# Exploring a nanobody interface with a PqqD family protein

The target is a PqqD family protein from Micromonospora.

Target sequence: MTRRVDVTSAVPSVRLDARLRRVGGELIVAGPDHEKAHGREPLTLSYTAEVIFRGIDGSRSLDRISDLVAADFEIPAEEIVDDVVELIDELVHAGVVEYLS

Starting nanobody, numbered sequentially along the chain: QVQLVESGGGLVQAGGSLRLSCAASGRTDGLLRMGWFRQAQGKEREFVATIVWSSGITYYTNSVKGRFTISRDDATNTVYLQMNSLKPEDTAIYYCAALALLRNERTGELEPYKYWGQGTQVTVSS

The predicted pose of the binder on its target:
């Protein structure tokens, strides 16, 4: 019997010192200019990535973000959850997002 | 639009305390985080403290941990920075900042926005 692990209960939040720009209709995100965070290139978010990003409000778990995105696209959450986890991990690596506690 | 109104800065002796306030008004239903940055003369603006609006979780830069406390009043969309045990190196212009997810009037799309207050001077004399 496999019980659900807490990794999908993690709550991401967009960092206040993240840099966010809209250029030509696309949202571009980057971590702060600090030497450590600056070592990563800015990310240009696709339409789907931007929908996921808008779900990050500092209160929703990865599961809740997946439910919202899935509802928005009218698909089962199982079809989008891996994309949500992958994007959020990439945003954490880039210094844009951090997991709370 | 979100407007940020700061208050509470001033001159204080080392070891003293000040409390900064920042009230957010306008389209505040999309607030994600509020917080404080500071900029000393000749230095880059640096992060000081933030509060995650929905959960109340707080983060601080290392140099202020244990001395500064950020808090919020959800009903008035106001964030506070209680600054205790002030040191001369805390002298700076303190800026309130907010990150919000708001619907763009031209496109109809939800977009993240960052807003800044005008800044309030804190001067700590030795």
């Amino acid at each position: 019997m496999t019980r659900r692990v807490d990794v999908t209960s993690a709550v991401p939040s967009v960092r206040l010192d993240a840099r966010l720009r809209r250029v030509g209709g696309e949202l571009i995100v980057a971590g702060p200019d600090h030497e450590k965070a600056h070592g990563r290139e800015p990310l240009t978010l696709s339409y789907t990535a931007e929908v996921i990003f808008r779900g990050i409000d500092g209160s929703r778990s990865l599961d809740r973000i997946s439910d919202l995105v899935a509802a928005d696209f009218e698909i089962p959450a199982e079809e989008i959850v891996d994309d949500v986890v992958e994007l959020i991990d990439e945003l954490v690596h880039a210094g844009v997002v951090e997991y709370l506690s | 639009q979100v407007q940020l109104v700061e208050s509470g800065g001033g001159l204080v002796q080392a070891g003293g305390s000040l409390r900064l306030s920042c009230a957010a008004s306008g389209r505040t239903d999309g607030l994600l985080r509020m917080g404080w940055f500071r900029q000393a003369q000749g230095k880059e603006r640096e992060f000081v403290a933030t509060i995650v609006w929905s959960s109340g979780i707080t983060y601080y830069t290392n140099s202020v941990k244990g001395r500064f406390t950020i808090s919020r009043d959800d009903a008035t969309n106001t964030v506070y920075l209680q600054m205790n045990s002030l040191k001369p190196e805390d002298t700076a212009i303190y800026y309130c900042a907010a990150l919000a997810l708001l619907r763009n009037e031209r496109t109809g799309e939800l977009e993240p926005y960052k807003y800044w207050g005008q800044g309030t001077q804190v001067t700590v004399s030795s």

All structures and effects on binding come from computer modelling, not from measurement.

## Alanine 97 to serine

The binder's Ala97, in CDR3, rests against target Leu16. What happens if it becomes serine, which adds a hydroxyl?

Result: The variant is predicted to bind far more tightly and becomes the current lead. Ser97 still touches Leu16, and binder Arg33 now also meets target Arg15. These small differences do not explain so large a gain.

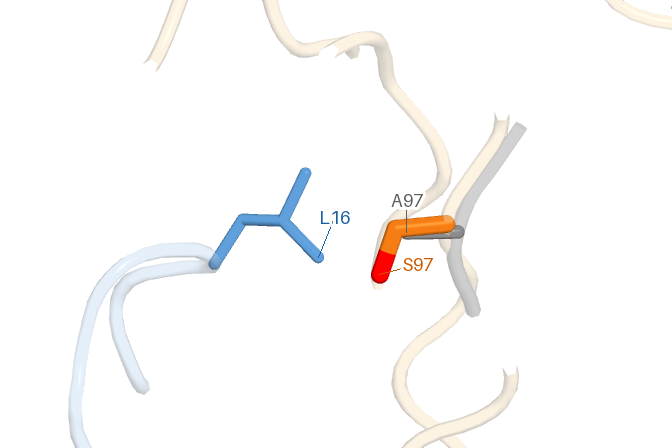
Alanine 97 to serine beside Leu16, with the old side chain gray, the new one orange and target residues blue. In every panel, a dashed line is a polar contact in that particular model; the discussion ignores those that don't recur across predictions.

## Serine 55 to arginine

In the binder's CDR2, Ser55 only grazes target Leu100. How does a long, positively charged arginine fare here?

Result: Predicted affinity is higher, and the change is kept. Arg55 lies against target Val11 and Leu100, so the gain probably comes from its reach and hydrocarbon stem.

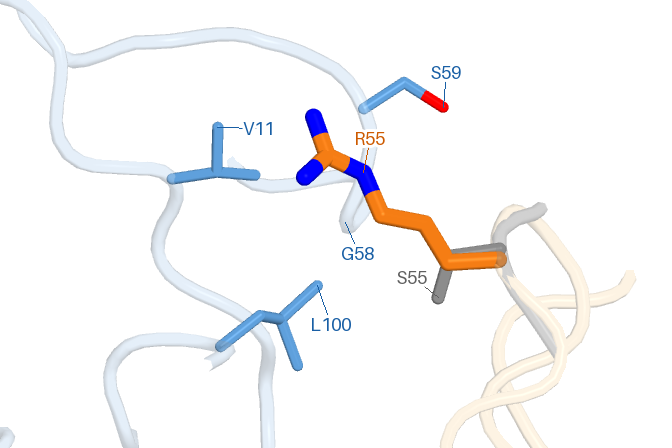
Serine 55 to arginine, with target Val11, Gly58, Ser59 and Leu100.

## Proline 112 to tyrosine

Binder Pro112, in CDR3, touches target Leu20 and Phe53. What does a tyrosine do in its place?

Result: This variant ranks better and takes over as the current lead. Tyr112 keeps both contacts, adds target Val14 and Arg54, and hydrogen bonds to the backbone of target Phe53 and Ile56. The ring likely covers this largely hydrophobic patch more fully than proline.

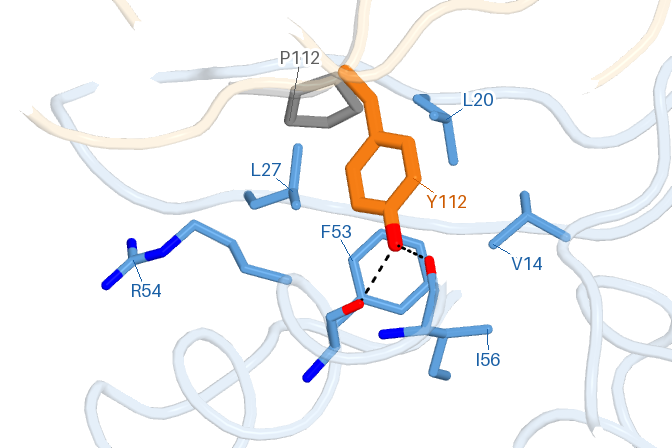
Proline 112 to tyrosine, among target Val14, Leu20, Leu27, Phe53, Arg54 and Ile56.

## Asparagine 104 to aspartate

The binder's Asn104, also in CDR3, makes no lasting contact with the target. Does giving it a negative charge matter?

Result: Predicted affinity is essentially unchanged, so the current lead stands. Asp104 also stays clear of the target, presumably leaving its charge in solvent.

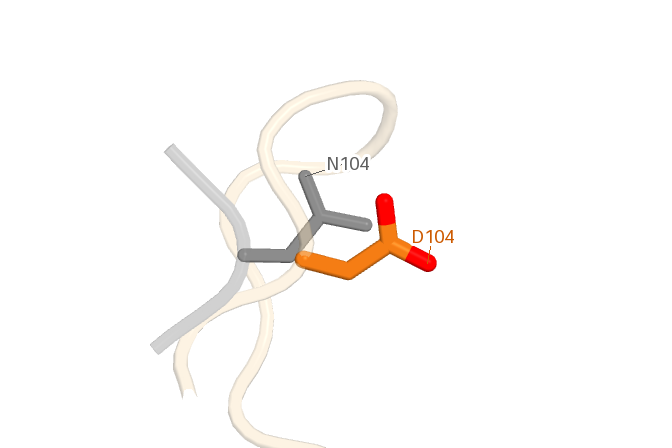
Asparagine 104 to aspartate, with no target residue near enough to draw.

## Tyrosine 59 to arginine

Binder Tyr59, in CDR2, leans on target Glu98 and Leu100. What comes of trading its ring for a positive charge?

Result: The variant ranks about level with the current lead, and tyrosine stays. Arg59 forms a salt bridge with Glu98 but loses Leu100, and the two effects may cancel.

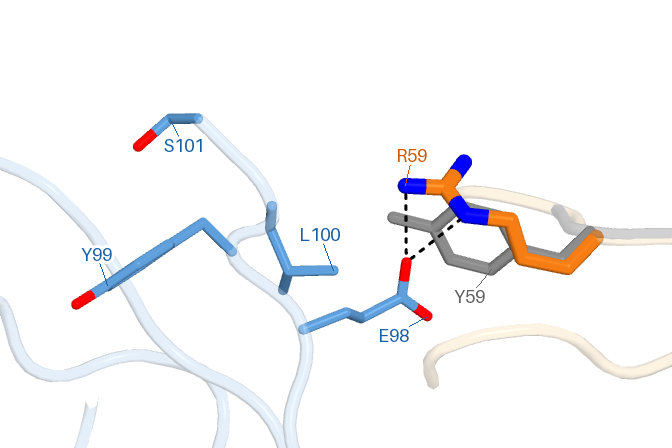
Tyrosine 59 to arginine, near target Glu98, Tyr99, Leu100 and Ser101.

## Arginine 33 to tryptophan

In CDR1, binder Arg33 hydrogen bonds to target Ser13 and the Val14 backbone, touches Arg15 and Leu16, and forms a salt bridge with Glu98. How does tryptophan compare?

Result: The variant ranks far worse and is dropped. The model finds no reliable docking arrangement, so new contacts cannot be read. A rigid, neutral ring probably cannot reproduce arginine's polar network.

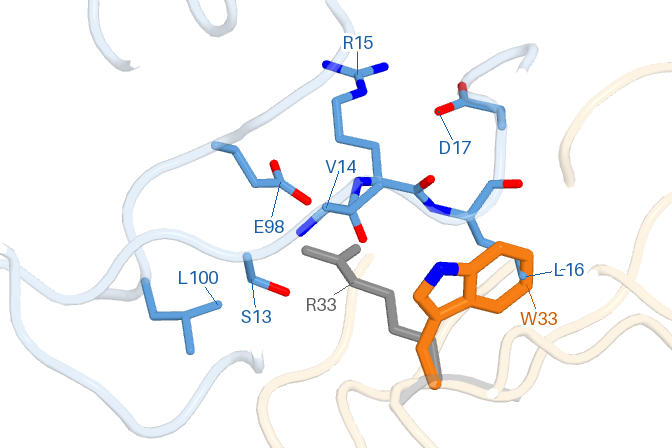
Arginine 33 to tryptophan, overlaid on the earlier pose near target Ser13, Val14, Arg15, Leu16 and Glu98.

## Serine 97 to tyrosine

The binder's Ser97 sits against target Leu16. What if its hydroxyl is carried on a large aromatic ring?

Result: Predicted affinity is much lower, and serine is retained. The complex can no longer be modelled with confidence, plausibly because the space beside Leu16 is too small for a ring.

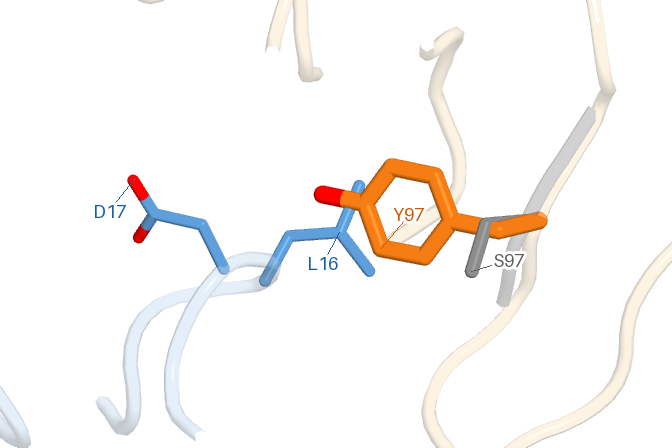
Serine 97 to tyrosine, superimposed on the earlier pose beside target Leu16 and Asp17.

## Serine 97 to alanine

With two other changes now in place, what happens if binder Ser97, next to target Leu16, returns to alanine?

Result: The two rank about the same, and the current lead keeps serine. Ala97 touches Leu16 too. Serine's large early advantage does not reappear in this background, so small size seems a safer lesson than any need for a hydroxyl.

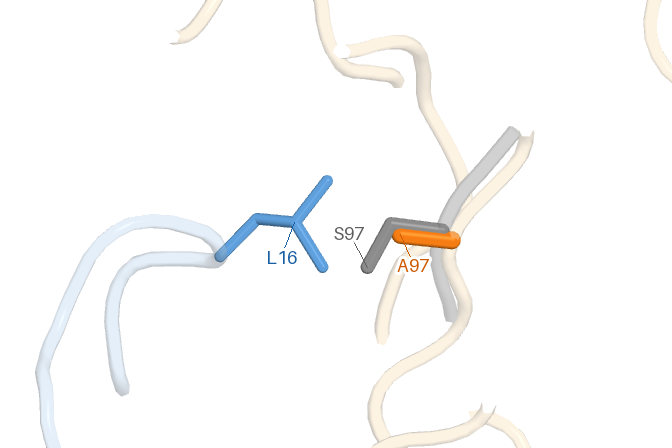
Serine 97 to alanine, next to target Leu16.

## Tyrosine 112 to aspartate

Binder Tyr112 contacts target Val14, Leu20, Phe53 and Arg54 and hydrogen bonds to the target backbone. What does a short, acidic side chain do here?

Result: The variant is predicted to bind much more weakly and is set aside. Asp112 holds no stable contact, and the salt bridges from binder Glu109 and Glu111 to target Arg54 and Arg22, respectively, disappear. Binder Tyr113 now meets Leu20, while binder Arg103 nears the like-charged Arg54. CDR3 seems to shift once it loses its hydrophobic anchor.

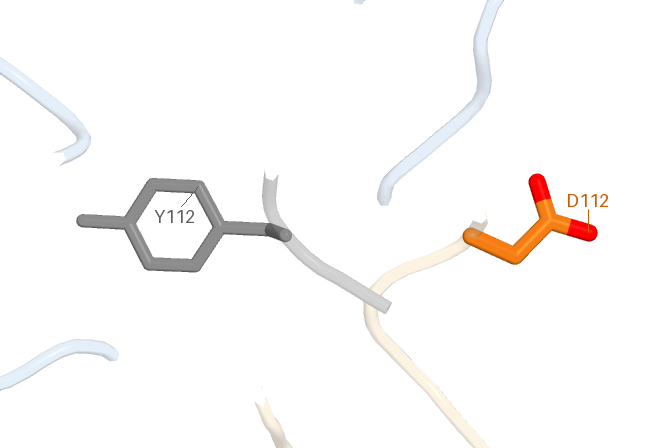
Tyrosine 112 to aspartate, with the previous binder overlaid on the new pose and no target residue close enough to draw.

## Alanine 98 to arginine

The binder's Ala98, in CDR3, just brushes target Leu16. What is the effect of an arginine?

Result: Predicted affinity is lower, so alanine remains. Arg98 also makes only marginal contact with Leu16, and the contacts offer no explanation for the decline.

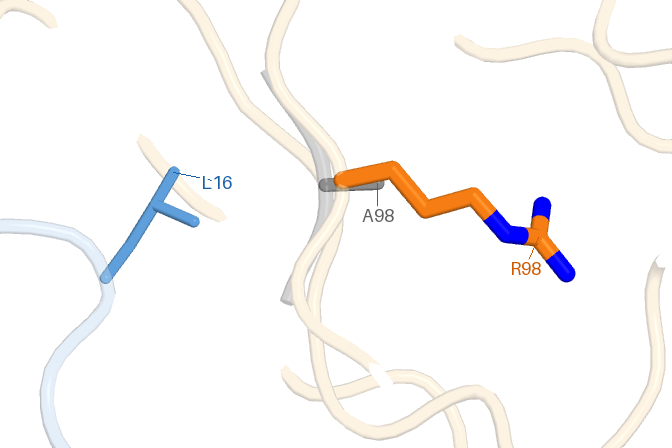
Alanine 98 to arginine, near target Leu16.

## Arginine 33 to leucine

Binder Arg33 combines polar bonds to target Ser13, Val14 and Glu98 with contact against Arg15 and Leu16. How does a compact hydrophobic leucine perform?

Result: It ranks far worse, and arginine stays. Leu33 retains only the Leu16 contact. Together with the tryptophan variant, this suggests that the site depends on arginine's charge and hydrogen bonds.

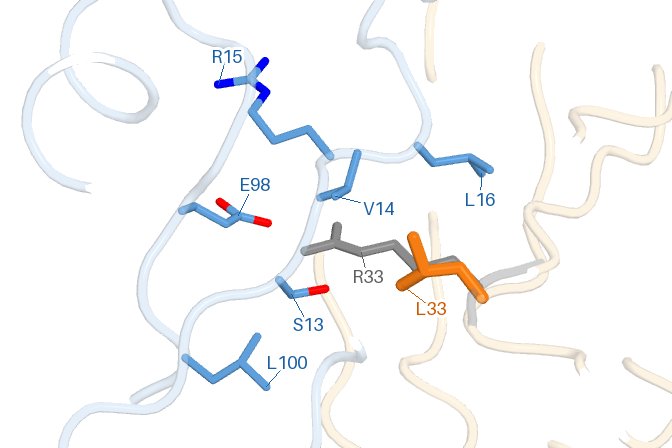
Arginine 33 to leucine, with target Ser13, Val14, Arg15, Leu16 and Glu98.

## Leucine 32 to tryptophan

In CDR1, binder Leu32 lies against target Asp57. What follows from enlarging it to tryptophan?

Result: The variant is predicted to bind far more weakly and is discarded. No trustworthy pose emerges, perhaps because the double ring crowds the target loop around Asp57.

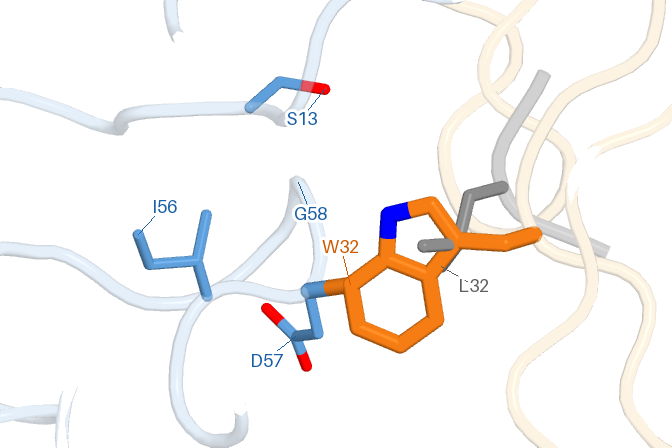
Leucine 32 to tryptophan, near target Ser13, Ile56, Asp57 and Gly58.

## Serine 54 to leucine

Binder Ser54, in CDR2, hydrogen bonds to the backbone of target Gly58. How does leucine serve in this position?

Result: Predicted affinity is far lower, and the current lead is unchanged. Leu54 finds no consistent partner, and binder Tyr112 loses touch with target Arg54. Leucine's side chain cannot hydrogen bond, so the lost link to Gly58 is a likely cause.

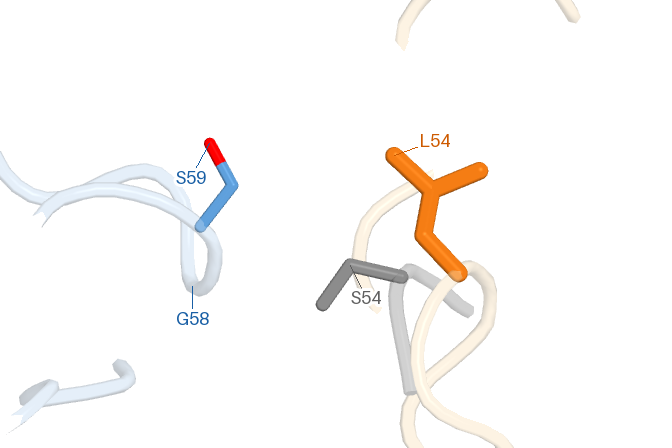
Serine 54 to leucine, beside target Gly58 and Ser59.

## Leucine 110 to methionine

In the current lead, CDR3 residue Leu110 skims target Arg54. Does a more flexible methionine make a difference?

Result: The ranking hardly moves, and leucine is kept. Met110 is just as peripheral to Arg54, which probably makes the two interchangeable.

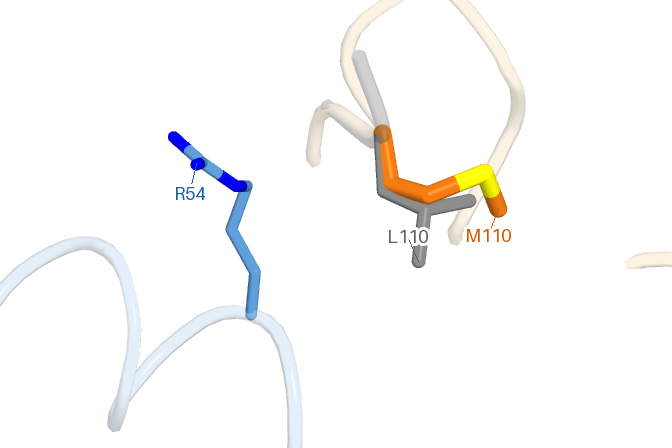
Leucine 110 to methionine, near target Arg54.

## Leucine 99 to tyrosine

The binder's Leu99, in CDR3, makes a hydrophobic contact with target Val14. What happens with a tyrosine there?

Result: This variant ranks much worse and is not carried forward. Its placement on the target is uncertain. The longer, polar-tipped ring may not fit where leucine meets Val14.

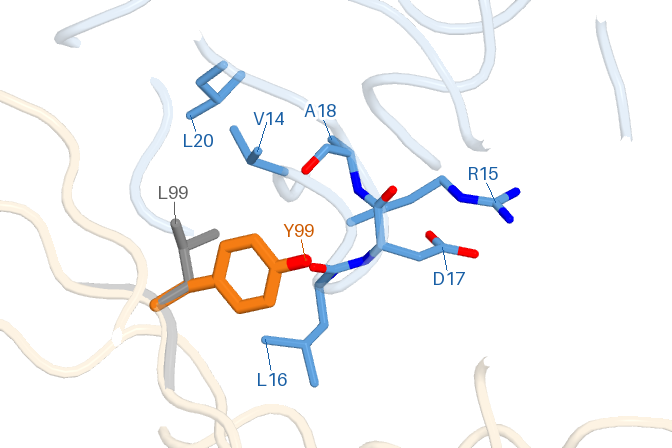
Leucine 99 to tyrosine, laid over the earlier pose near target Val14, Arg15, Leu16, Asp17, Ala18 and Leu20.

## Tyrosine 112 to phenylalanine

Binder Tyr112 covers the target patch around Leu20 and hydrogen bonds to the backbone of Phe53 and Ile56. What does removing its hydroxyl do?

Result: Predicted affinity is about the same, and tyrosine remains. Phe112 keeps target Val14, Leu20 and Phe53 but gives up Arg54 and the hydrogen bonds. The ring therefore appears to supply most of the benefit.

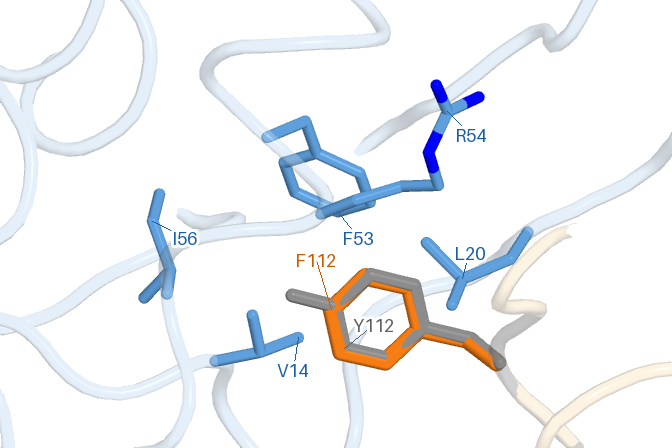
Tyrosine 112 to phenylalanine, among target Val14, Leu20, Phe53, Arg54 and Ile56.

## Leucine 32 to alanine

Binder Leu32 touches target Asp57. What if it shrinks to alanine?

Result: The variant ranks on a par with the current lead, which keeps leucine. Ala32 scarcely reaches Asp57, but binder Leu101 now contacts that residue, possibly compensating. Binder Tyr112 loses its hydrogen bond to target Phe53 and its contact with Arg54. Position 32 seems to tolerate shrinking better than growing.

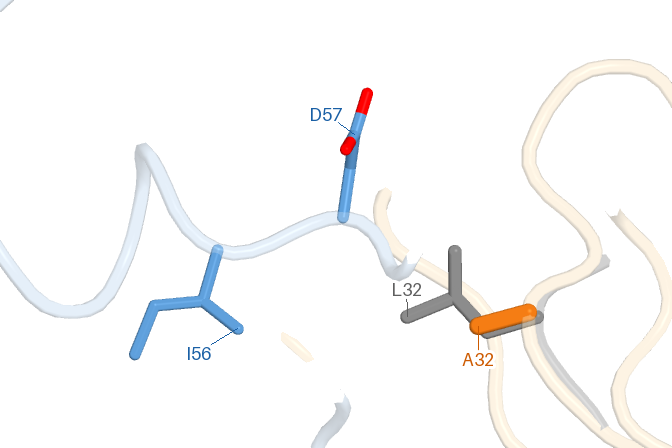
Leucine 32 to alanine, beside target Ile56 and Asp57.

## The final design

The best design carries three changes: alanine 97 to serine, serine 55 to arginine and proline 112 to tyrosine. It ranks far better than the starting nanobody, and its interface is modelled with confidence.

Final sequence: QVQLVESGGGLVQAGGSLRLSCAASGRTDGLLRMGWFRQAQGKEREFVATIVWSRGITYYTNSVKGRFTISRDDATNTVYLQMNSLKPEDTAIYYCSALALLRNERTGELEYYKYWGQGTQVTVSS

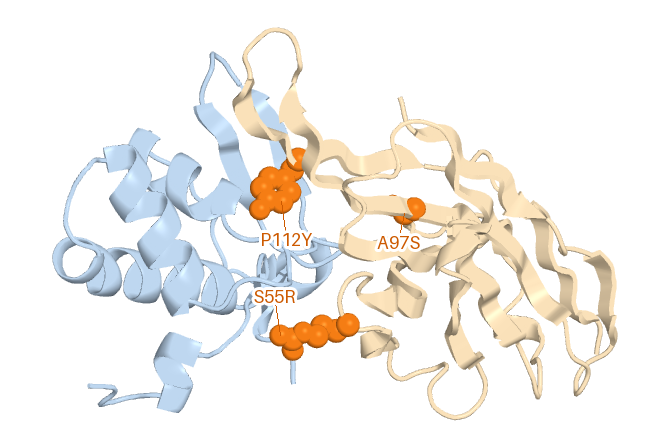
The whole final complex, with the target pale blue, the binder pale orange and the changed side chains as orange spheres.

## What this target wants from a binder

The predictions favor arginine at binder position 33, bonded to target Ser13, Val14 and Glu98, and an aromatic ring at 112, against target Val14, Leu20 and Phe53. They also favor serine at 54 for the target's Gly58 backbone, leucine at 99 for Val14, a small residue at 97 beside Leu16, and arginine at 55 reaching toward Val11.

The modelled interface further includes binder Phe37 against target Leu16 and Asp17, and salt bridges from binder Glu109 and Glu111 to target Arg54 and Arg22, though none of these was varied. Binder positions 59, 104 and 110 tolerate the one alternative tried at each.

The predictions argue against large rings at binder positions 32, 97 and 99, hydrophobic replacements at 33 and 54, arginine at 98 and aspartate at 112.